Student: How does an antibody grip a helical surface crowded with charged side chains, many of them acidic, with hydrophobic residues scattered between them? That is the problem posed by this DUF1048 domain-containing protein from Enterococcus.

The target sequence: MGIQQMIDEKKEWRVHMIRVKSLPKDYQIVYKEIQKYFFKVAPIGVTEKDGVLSELVELFEEGAQSGKTVLDITGEDVALFADQLIEGKPTLIENRQMKQAH

The starting antibody Fv: VH: EVQLVESGGGLVQPGGSLRLSCAASGFNLGEYRIHWVRQAPGKGLEWVARIGARIHIARYADSVKGRFTISADTSKNTAYLQMNSLRAEDTAVYYCAKRPKTGFDDLLDVWGQGTLVTVSS VL: DIQMTQSPSSLSASVGDRVTITCRASQDLNLTGVNLLAWYQQKPGKAPKLLIYWGDTLQSGVPSRFSGSGSGTDFTLTISSLQPEDFATYYCQQYLRLPITFGQGTKVEIK

This is the structural model for those sequences.
Amino acid sequence: MGIQQMIDEKKEWRVHMIRVKSLPKDYQIVYKEIQKYFFKVAPIGVTEKDGVLSELVELFEEGAQSGKTVLDITGEDVALFADQLIEGKPTLIENRQMKQAH
Amino acid sequence: EVQLVESGGGLVQPGGSLRLSCAASGFNLGEYRIHWVRQAPGKGLEWVARIGARIHIARYADSVKGRFTISADTSKNTAYLQMNSLRAEDTAVYYCAKRPKTGFDDLLDVWGQGTLVTVSS
Amino acid sequence: DIQMTQSPSSLSASVGDRVTITCRASQDLNLTGVNLLAWYQQKPGKAPKLLIYWGDTLQSGVPSRFSGSGSGTDFTLTISSLQPEDFATYYCQQYLRLPITFGQGTKVEIK
């Protein structure tokens, strides 16, 4: 890709990660676990910086500002929460979720 | 080839309702934040609402909270703005716009042509 | 909310002139060395068009006579040699946090 696109991606990622690092520690831990989970199971499109990770950080910022714990936001089943974030993508993940729920 | 096209504007009385549509082509609407931004005649730009990509979290300007609802139907590749309890100050051209692919937060790189909403007796 | 104030509100200039528009934010827009500030051009009857982002980065397809500078709270859009197609209204926008906010606009008219 073009050099400007690489610069833009690095700047966007830097802004994103500063927001993550500004979260309380419990939120940062769960963010990183969800990010790792997406890396392992992600379909095409989930690794894009187009919405999912940014929306996750926004939810976590609002939760932290309201004095909630990270589990108050995600619920006890963090993996289910993560799968719901990527729901609607063409994925093997959706089939796995249904089988794991049983 | 990436386009957004607004429709559904028109003349409506105060207290009335209107639904605007923002039809996307050349990209999958469900992968991008979609915004509504309005411009009263002869005035500047005012952000109205945003719907998040995949999880569709909605955010609103204080001036429209409780009256407007942003939504998306990914099967139709279309976003909507349901406007209820309309007031004269809601008179504006309404634009939908999207964020760029590279994930800039609320930067707006593609805009529709706008649709005029007139709220008048 | 972050207020954005542009100066001047309007100006008249001749083709070939250097034009400078300023934008001041009520809060620092710099986050980790990145300025979350954009500039848009809007011609009558048309939607805004993105010109500049990150405060100083030219959007693809925008002529090189446009440039952005500044940091933090004070930003400048410069047109180095004004062309007939450049008369328009220009808006700055912060995208650090919601609600995203725009300056009131600067109308550039050709003498």
């Amino acid at each position: 890709m073009g050099i400007q696109q690489m610069i833009d991606e690095k700047k966007e990622w830097r802004v994103h990660m500063i927001r993550v690092k500004s979260l309380p520690k419990d939120y940062q831990i769960v963010y990183k676990e969800i990010q790792k989970y997406f890396f392992k199971v992600a379909p095409i499109g989930v690794t894009e910086k187009d919405g999912v990770l940014s929306e996750l950080v926004e939810l976590f910022e609002e939760g932290a500002q309201s004095g909630k714990t990270v589990l108050d936001i995600t619920g006890e089943d963090v993996a289910l929460f993560a799968d719901q974030l990527i729901e609607g993508k063409p994925t093997l993940i959706e089939n796995r979720q249904m089988k794991q729920a049983h | 080839e990436v386009q957004l096209v607004e429709s559904g504007g028109g003349l409506v009385q105060p207290g009335g309702s209107l639904r605007l549509s923002c039809a996307a082509s050349g990209f999958n609407l469900g992968e991008y934040r979609i915004h509504w931004v309005r411009q009263a005649p002869g005035k500047g730009l005012e952000w109205v609402a945003r719907i998040g990509a995949r999880i569709h979290i909605a955010r609103y300007a204080d001036s429209v909270k409780g009256r407007f609802t942003i939504s998306a139907d990914t099967s139709k590749n279309t976003a909507y703005l349901q406007m209820n309890s309309l007031r004269a100050e809601d008179t504006a051209v309404y634009y939908c716009a999207k964020r760029p692919k590279t994930g800039f937060d609320d930067l707006l790189d593609v805009w529709g042509q706008g649709t005029l909403v007139t709220v008048s007796s | 909310d972050i207020q954005m104030t542009q100066s001047p509100s309007s100006l008249s200039a001749s083709v070939g002139d250097r034009v400078t528009i300023t934008c001041r934010a009520s809060q620092d827009l710099n986050l980790t060395g990145v300025n979350l500030l954009a500039w848009y051009q809007q011609k009558p009857g048309k939607a805004p068009k993105l010109l500049i982002y990150w405060g100083d980065t030219l959007q693809s397809g925008v002529p090189s006579r446009f440039s952005g500078s500044g940091s933090g709270t004070d930003f400048t859009l410069t047109i180095s040699s004004l062309q007939p197609e450049d008369f328009a209204t220009y808006y700055c926008q912060q995208y650090l946090r919601l609600p995203i906010t725009f300056g009131q606009g600067t109308k550039v008219e050709i003498k």

Tutor: Charged groups give up water when buried, so they generally need polar partners, while hydrophobic patches need a close fit. Every structure and outcome here comes from computation, not from measurement. Numbering runs sequentially along each chain, without an antibody scheme. Each design is built on the best so far, the incumbent, and compared with it.

Student: What does light-chain Tyr53Trp do in the framework?

Tutor: It is predicted to destabilize the complex greatly. The tyrosine lies against target Asp8 and hydrogen bonds to it. Tryptophan keeps the contact but loses the bond, and neighbouring light-chain Trp54 also trades its bond to that aspartate for packing. The likely cost is a carboxylate covered without polar partners.

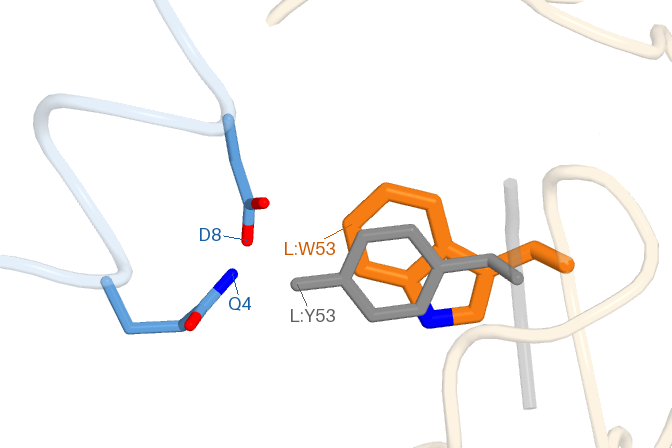
Light-chain Tyr53Trp, with the old side chain gray, the new one orange, and target Gln4 and Asp8 blue. The close-ups each come from a single predicted structure, whose polar contacts are dashed; the text counts only contacts that most of the models share.

Student: And heavy-chain Phe104Asp, in CDR-H3?

Tutor: It ranks better and becomes the incumbent. The phenylalanine only grazes target Glu12, and the aspartate hardly engages the target either. Elsewhere, heavy-chain Arg99 gains a salt bridge to target Glu12 and heavy-chain Ile57 and Arg59 settle against target Glu58, though light-chain Val34 loses target Val15. The benefit may be indirect, through how the loop sits.

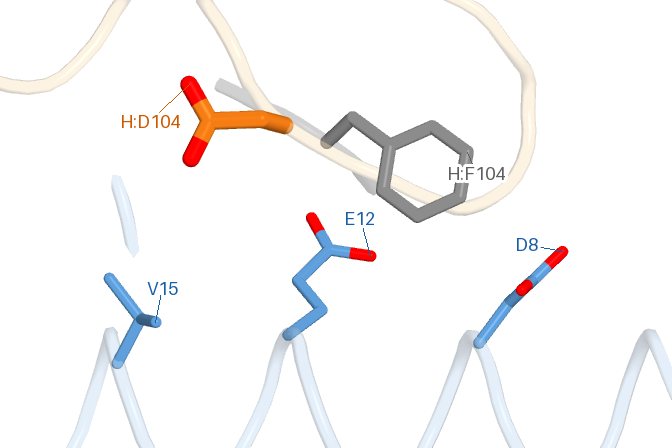
Heavy-chain Phe104Asp beside target Asp8, Glu12 and Val15.

Student: What about heavy-chain Gly103Phe/light-chain Val34Tyr, in CDR-H3 and CDR-L1?

Tutor: The modelled interface deteriorates sharply. The tyrosine keeps valine's contact with target Lys11 and adds Arg14 and Val15. The phenylalanine covers target Asp8 and Glu12, but glycine's backbone hydrogen bond to Glu12 disappears, as does some CDR-H2 packing. Added bulk may disturb the fit, though neither substitution can be blamed alone.

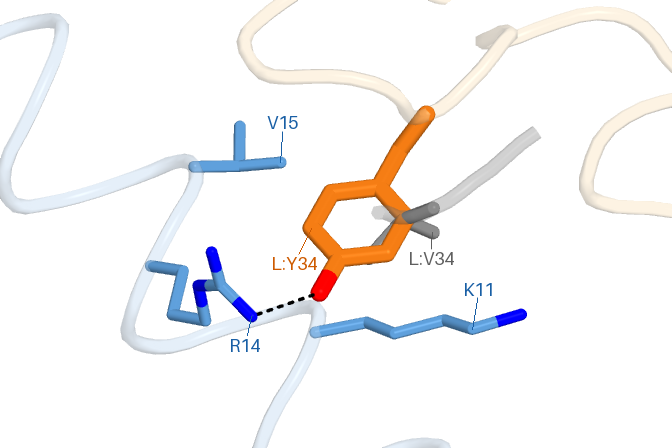
Light-chain Val34Tyr with target Lys11, Arg14 and Val15.

Student: How does heavy-chain Glu31Gln/light-chain Leu31Trp fare, in CDR-H1 and CDR-L1?

Tutor: It ranks far worse. Glutamine removes a negative charge near target Glu48, which ought to be harmless. Tryptophan contacts target Val15 and Ile18 as leucine does, but light-chain Leu36 loses its hold on Val15. Crowding by the large ring is plausible, although this pair does not isolate it.

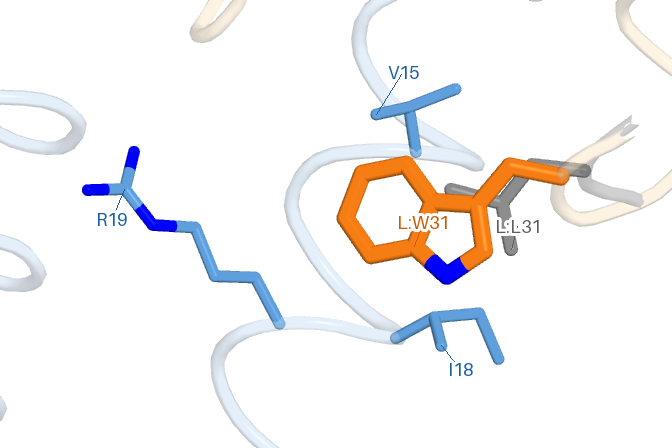
Light-chain Leu31Trp near target Val15, Ile18 and Arg19.

Student: What happens with light-chain Val34Arg/Trp54Asp, in CDR-L1 and CDR-L2?

Tutor: The pair is predicted to destabilize the complex severely. Both original residues rest against target Lys11, and with charged replacements the antibody cannot be placed reliably. There are no new contacts to interpret, but losing nonpolar support for the lysine's long side chain may contribute.

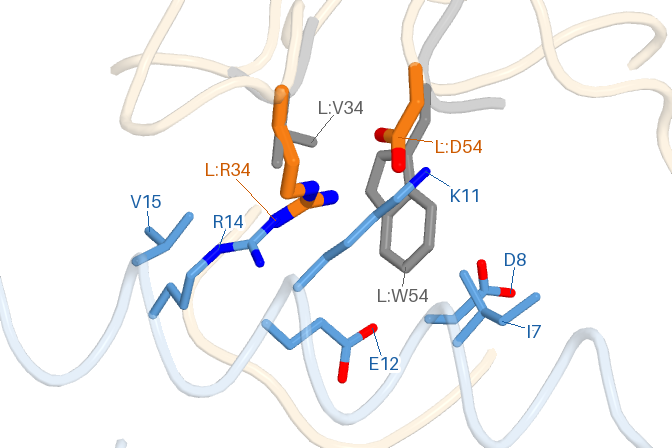
Light-chain Val34Arg/Trp54Asp with target residues including Asp8, Lys11 and Arg14.

Student: And light-chain Leu31Ile/Trp54His, in the same two loops?

Tutor: That design ranks worse. Isoleucine retains target Val15 and Ile18, and histidine retains target Lys11 while adding Asp8, so the local contacts explain little. The cost may lie farther away, where heavy-chain Arg99 loses its salt bridge and CDR-H2 loses some packing on target Glu58 and Leu59.

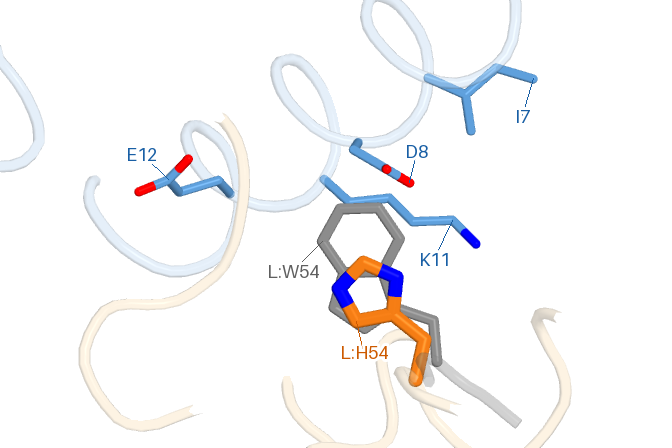
Light-chain Trp54His among target Ile7, Asp8, Lys11 and Glu12.

Student: What does heavy-chain Ile57Leu do in CDR-H2?

Tutor: The ranking is about the same, so the incumbent stays. Either isomer lies against target Glu58 and Leu59. Heavy-chain Arg54 gains a salt bridge to target Asp50, while heavy-chain Ile55 loses target Leu59. The position seems to tolerate either branching pattern.

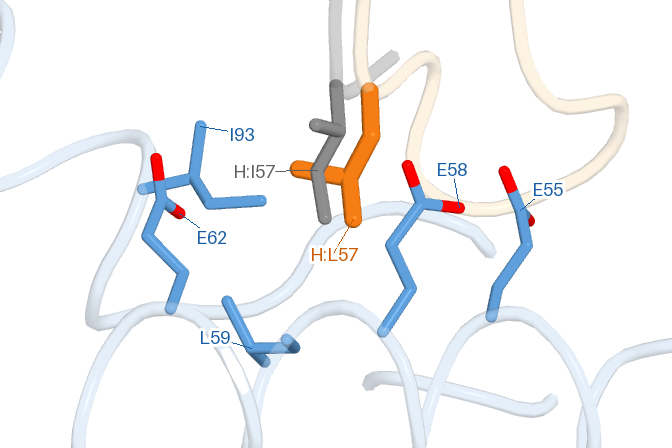
Heavy-chain Ile57Leu with target residues including Glu58 and Leu59.

Student: And heavy-chain Ile55Leu, nearby?

Tutor: The modelled interface is essentially unchanged, and the substitution is not kept. Leucine preserves the backbone hydrogen bond to target Glu55 and the packing on Glu55 and Leu85. It gives up target Leu59, apparently at little cost.

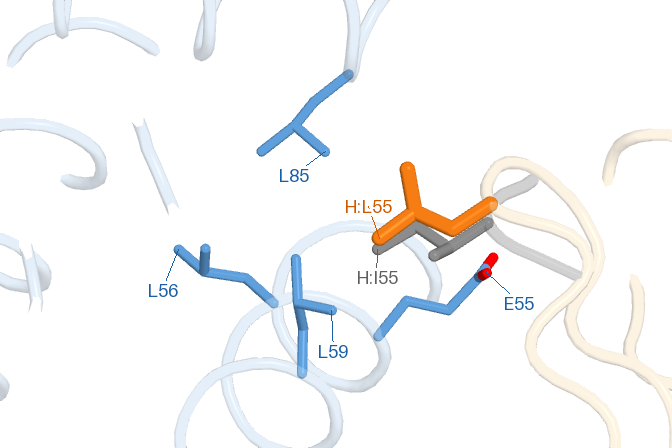
Heavy-chain Ile55Leu beside target Glu55, Leu56, Leu59 and Leu85.

Student: How about light-chain Leu31Asp, in CDR-L1?

Tutor: It ranks far worse. The leucine sits on target Val15 and Ile18, and with aspartate no dependable arrangement of the complex emerges. This single substitution suggests that the hydrophobic patch cannot compensate a carboxylate for the water it would shed.

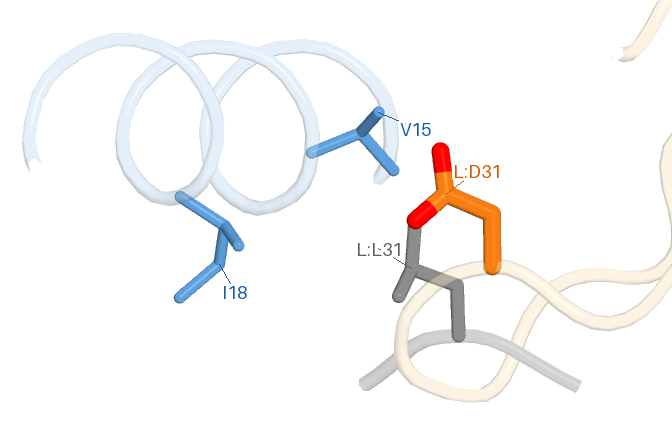
Light-chain Leu31Asp with target Val15 and Ile18.

Student: What comes of heavy-chain Gly103Glu/light-chain Leu31Ile, in CDR-H3 and CDR-L1?

Tutor: The modelled interface deteriorates greatly. Isoleucine keeps leucine's contacts, but glutamate replaces the backbone hydrogen bond to target Glu12 with a close approach of two negative charges. The antibody shifts, and heavy-chain Arg54 and Ile55 lose their backbone bonds to target Glu55. Repulsion is a plausible cause, despite new salt bridges elsewhere, but it is not isolated here.

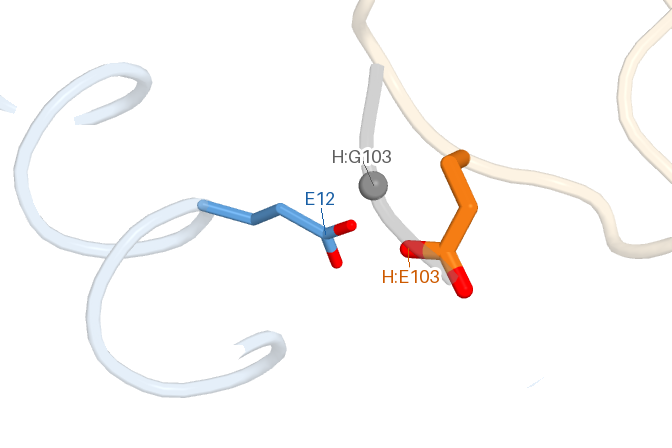
Heavy-chain Gly103Glu near target Glu12, with the old binder laid onto the new pose.

Student: What about heavy-chain Ala53Thr/Arg54Ile, in CDR-H2?

Tutor: This pair is predicted to stabilize the complex and joins Phe104Asp in the incumbent. Both positions keep their backbone hydrogen bonds to target Glu55. Where arginine packs only against target Val52, isoleucine covers Gly51, Val52 and Glu55. Heavy-chain Arg33 also gains contact with target Glu55 and a bond to the backbone of target Ser54. A snugger fit against the helix probably helps, with the credit belonging to the pair.

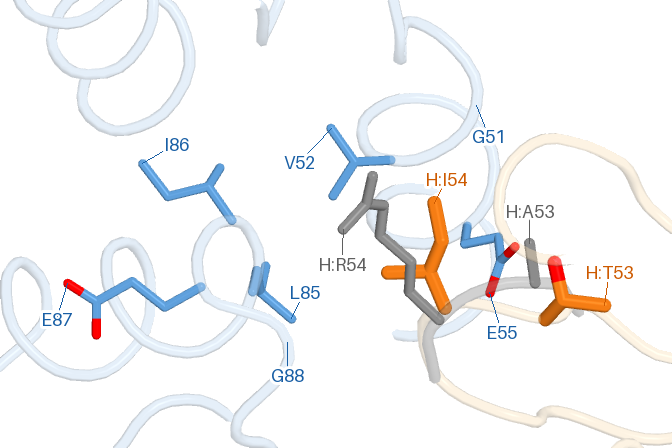
Heavy-chain Ala53Thr/Arg54Ile with target residues including Gly51, Val52 and Glu55.

Student: And heavy-chain Thr53Glu, in that loop?

Tutor: It ranks worse. The backbone bond to target Glu55 survives, but the new carboxylate lies close to that residue's own. Heavy-chain Arg33 and Ile54 both lose their packing on it. Repulsion seems to outweigh the extra backbone bonds from heavy-chain His56 and Ile57.

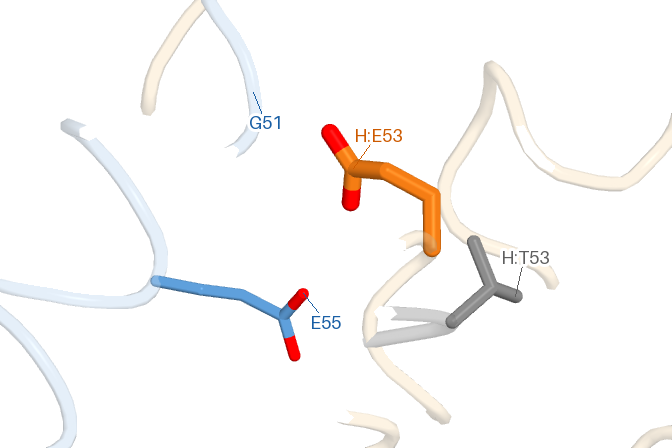
Heavy-chain Thr53Glu beside target Gly51 and Glu55.

Student: How does heavy-chain Asn28Thr/Ile55Leu do, in CDR-H1 and CDR-H2?

Tutor: It ranks level with the incumbent, which stays. Neither asparagine nor threonine makes a lasting target contact. Leucine reproduces isoleucine's backbone bond and its contacts with target Glu55, Leu59 and Leu85, again suggesting that either isomer serves.

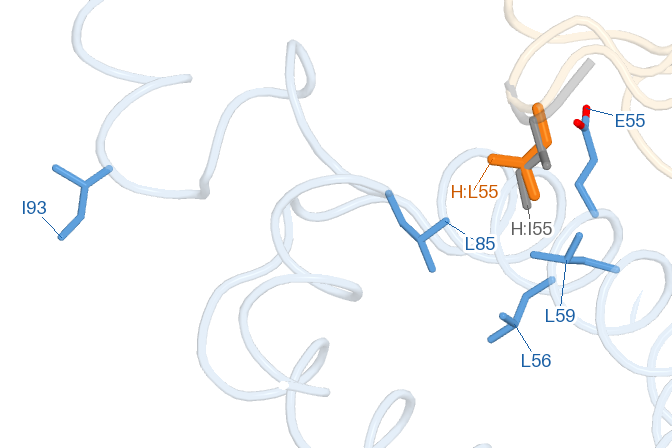
Heavy-chain Ile55Leu with target residues including Glu55, Leu59 and Leu85.

Student: What does heavy-chain Thr102Gly do in CDR-H3?

Tutor: Predicted stability hardly moves, and threonine is retained. Its contact with target Glu9 goes, and glycine merely brushes target Gly51. Heavy-chain Gly103 and Asp105 lose hydrogen bonds, while heavy-chain Asp104 reaches target His16 and Arg19. The loop appears to exchange one set of contacts for a comparable one.

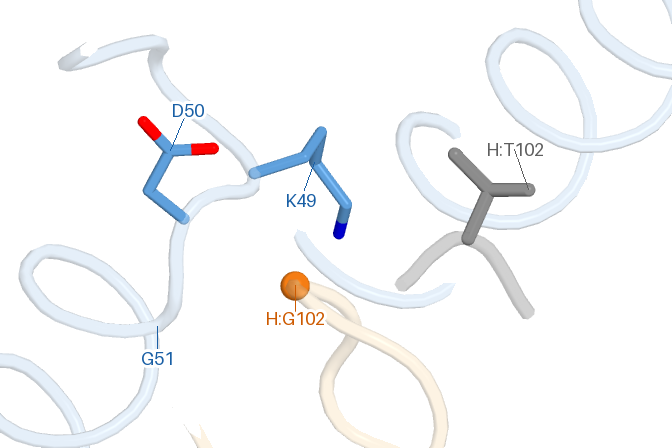
Heavy-chain Thr102Gly near target Lys49, Asp50 and Gly51, with the old binder laid onto the new pose.

Student: And heavy-chain Gly103Arg/light-chain Trp54Arg, in CDR-H3 and CDR-L2?

Tutor: The modelled interface deteriorates. The heavy-chain arginine keeps glycine's backbone bond and forms salt bridges to target Glu12 and Asp50, but heavy-chain Arg99 loses its own bridge. The light-chain arginine pairs with target Asp8, yet brings positive charge beside target Lys11, where tryptophan simply packs. Competition and repulsion may more than cancel the gains.

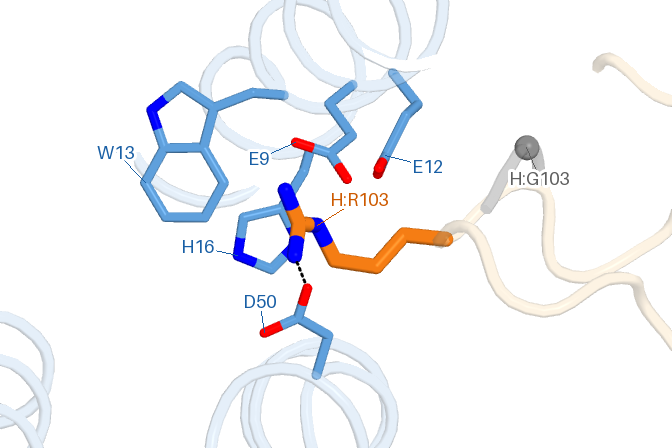
Heavy-chain Gly103Arg with target residues including Glu12 and Asp50, the old binder laid onto the new pose.

Student: What about heavy-chain Arg59Tyr/light-chain Thr57Tyr, in CDR-H2 and CDR-L2?

Tutor: It is predicted to destabilize the complex greatly. The light-chain tyrosine keeps threonine's contact with target Gln4 and adds Ile7 and Lys11. The heavy-chain tyrosine, however, scarcely reaches target Glu58 and Glu62, both of which form salt bridges with the arginine. Heavy-chain Arg99 loses its bridge too. Lost charge pairing is the likeliest explanation, though the two substitutions are not separated.

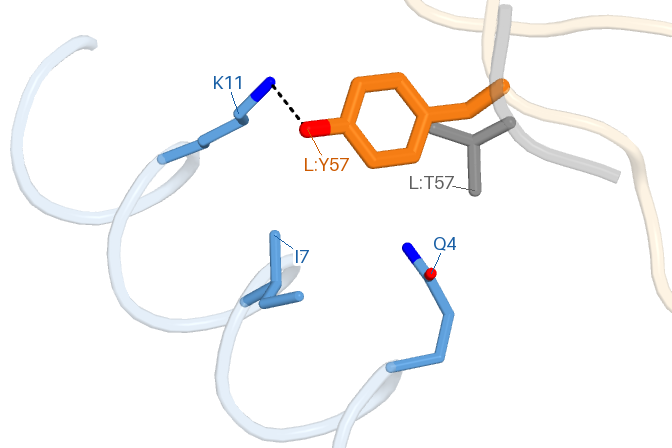
Light-chain Thr57Tyr beside target Gln4, Ile7 and Lys11.

Student: Which design comes out best overall?

Tutor: The one carrying heavy-chain Ala53Thr/Arg54Ile/Phe104Asp. It ranks better than the start, and its interface is predicted with confidence.

Its sequence: VH: EVQLVESGGGLVQPGGSLRLSCAASGFNLGEYRIHWVRQAPGKGLEWVARIGTIIHIARYADSVKGRFTISADTSKNTAYLQMNSLRAEDTAVYYCAKRPKTGDDDLLDVWGQGTLVTVSS VL: DIQMTQSPSSLSASVGDRVTITCRASQDLNLTGVNLLAWYQQKPGKAPKLLIYWGDTLQSGVPSRFSGSGSGTDFTLTISSLQPEDFATYYCQQYLRLPITFGQGTKVEIK

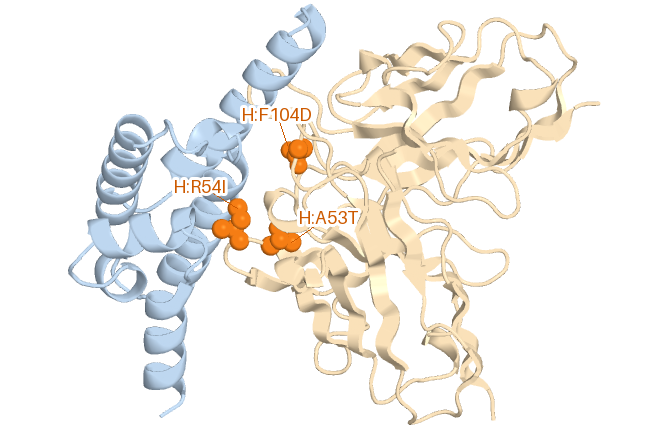
The whole final complex, with the target pale blue, the binder pale orange and the side chains that differ from the start as orange spheres.

Student: So what does this target want from a binder?

Tutor: The predictions favor arginines placed where they meet the target's glutamates: heavy-chain Arg33, Arg50 and Arg59 at target Glu58, with Arg59 also reaching target Glu62, and heavy-chain Arg99 at target Glu12. They favor backbone hydrogen bonds from heavy-chain positions 53 to 55 to target Glu55, with threonine and isoleucine together at 53 and 54, and isoleucine or leucine at 55 and 57. In CDR-H3, aspartate is preferred to phenylalanine at 104.

On the light chain, they favor Tyr53 as a hydrogen-bond partner for target Asp8, and nonpolar side chains along the same helix: light-chain Val34 and Trp54 against target Lys11, and light-chain Leu31 and Leu36 over target Ile18 and Val15.

They disfavor acids at heavy-chain 53 and light-chain 31, and tryptophan at light-chain 53. Every design replacing heavy-chain Gly103 or light-chain Val34 or Trp54 also ranks worse, though always with a second substitution present. Extra bulk or new salt bridges bring no assured gain in these models when existing polar partnerships are lost.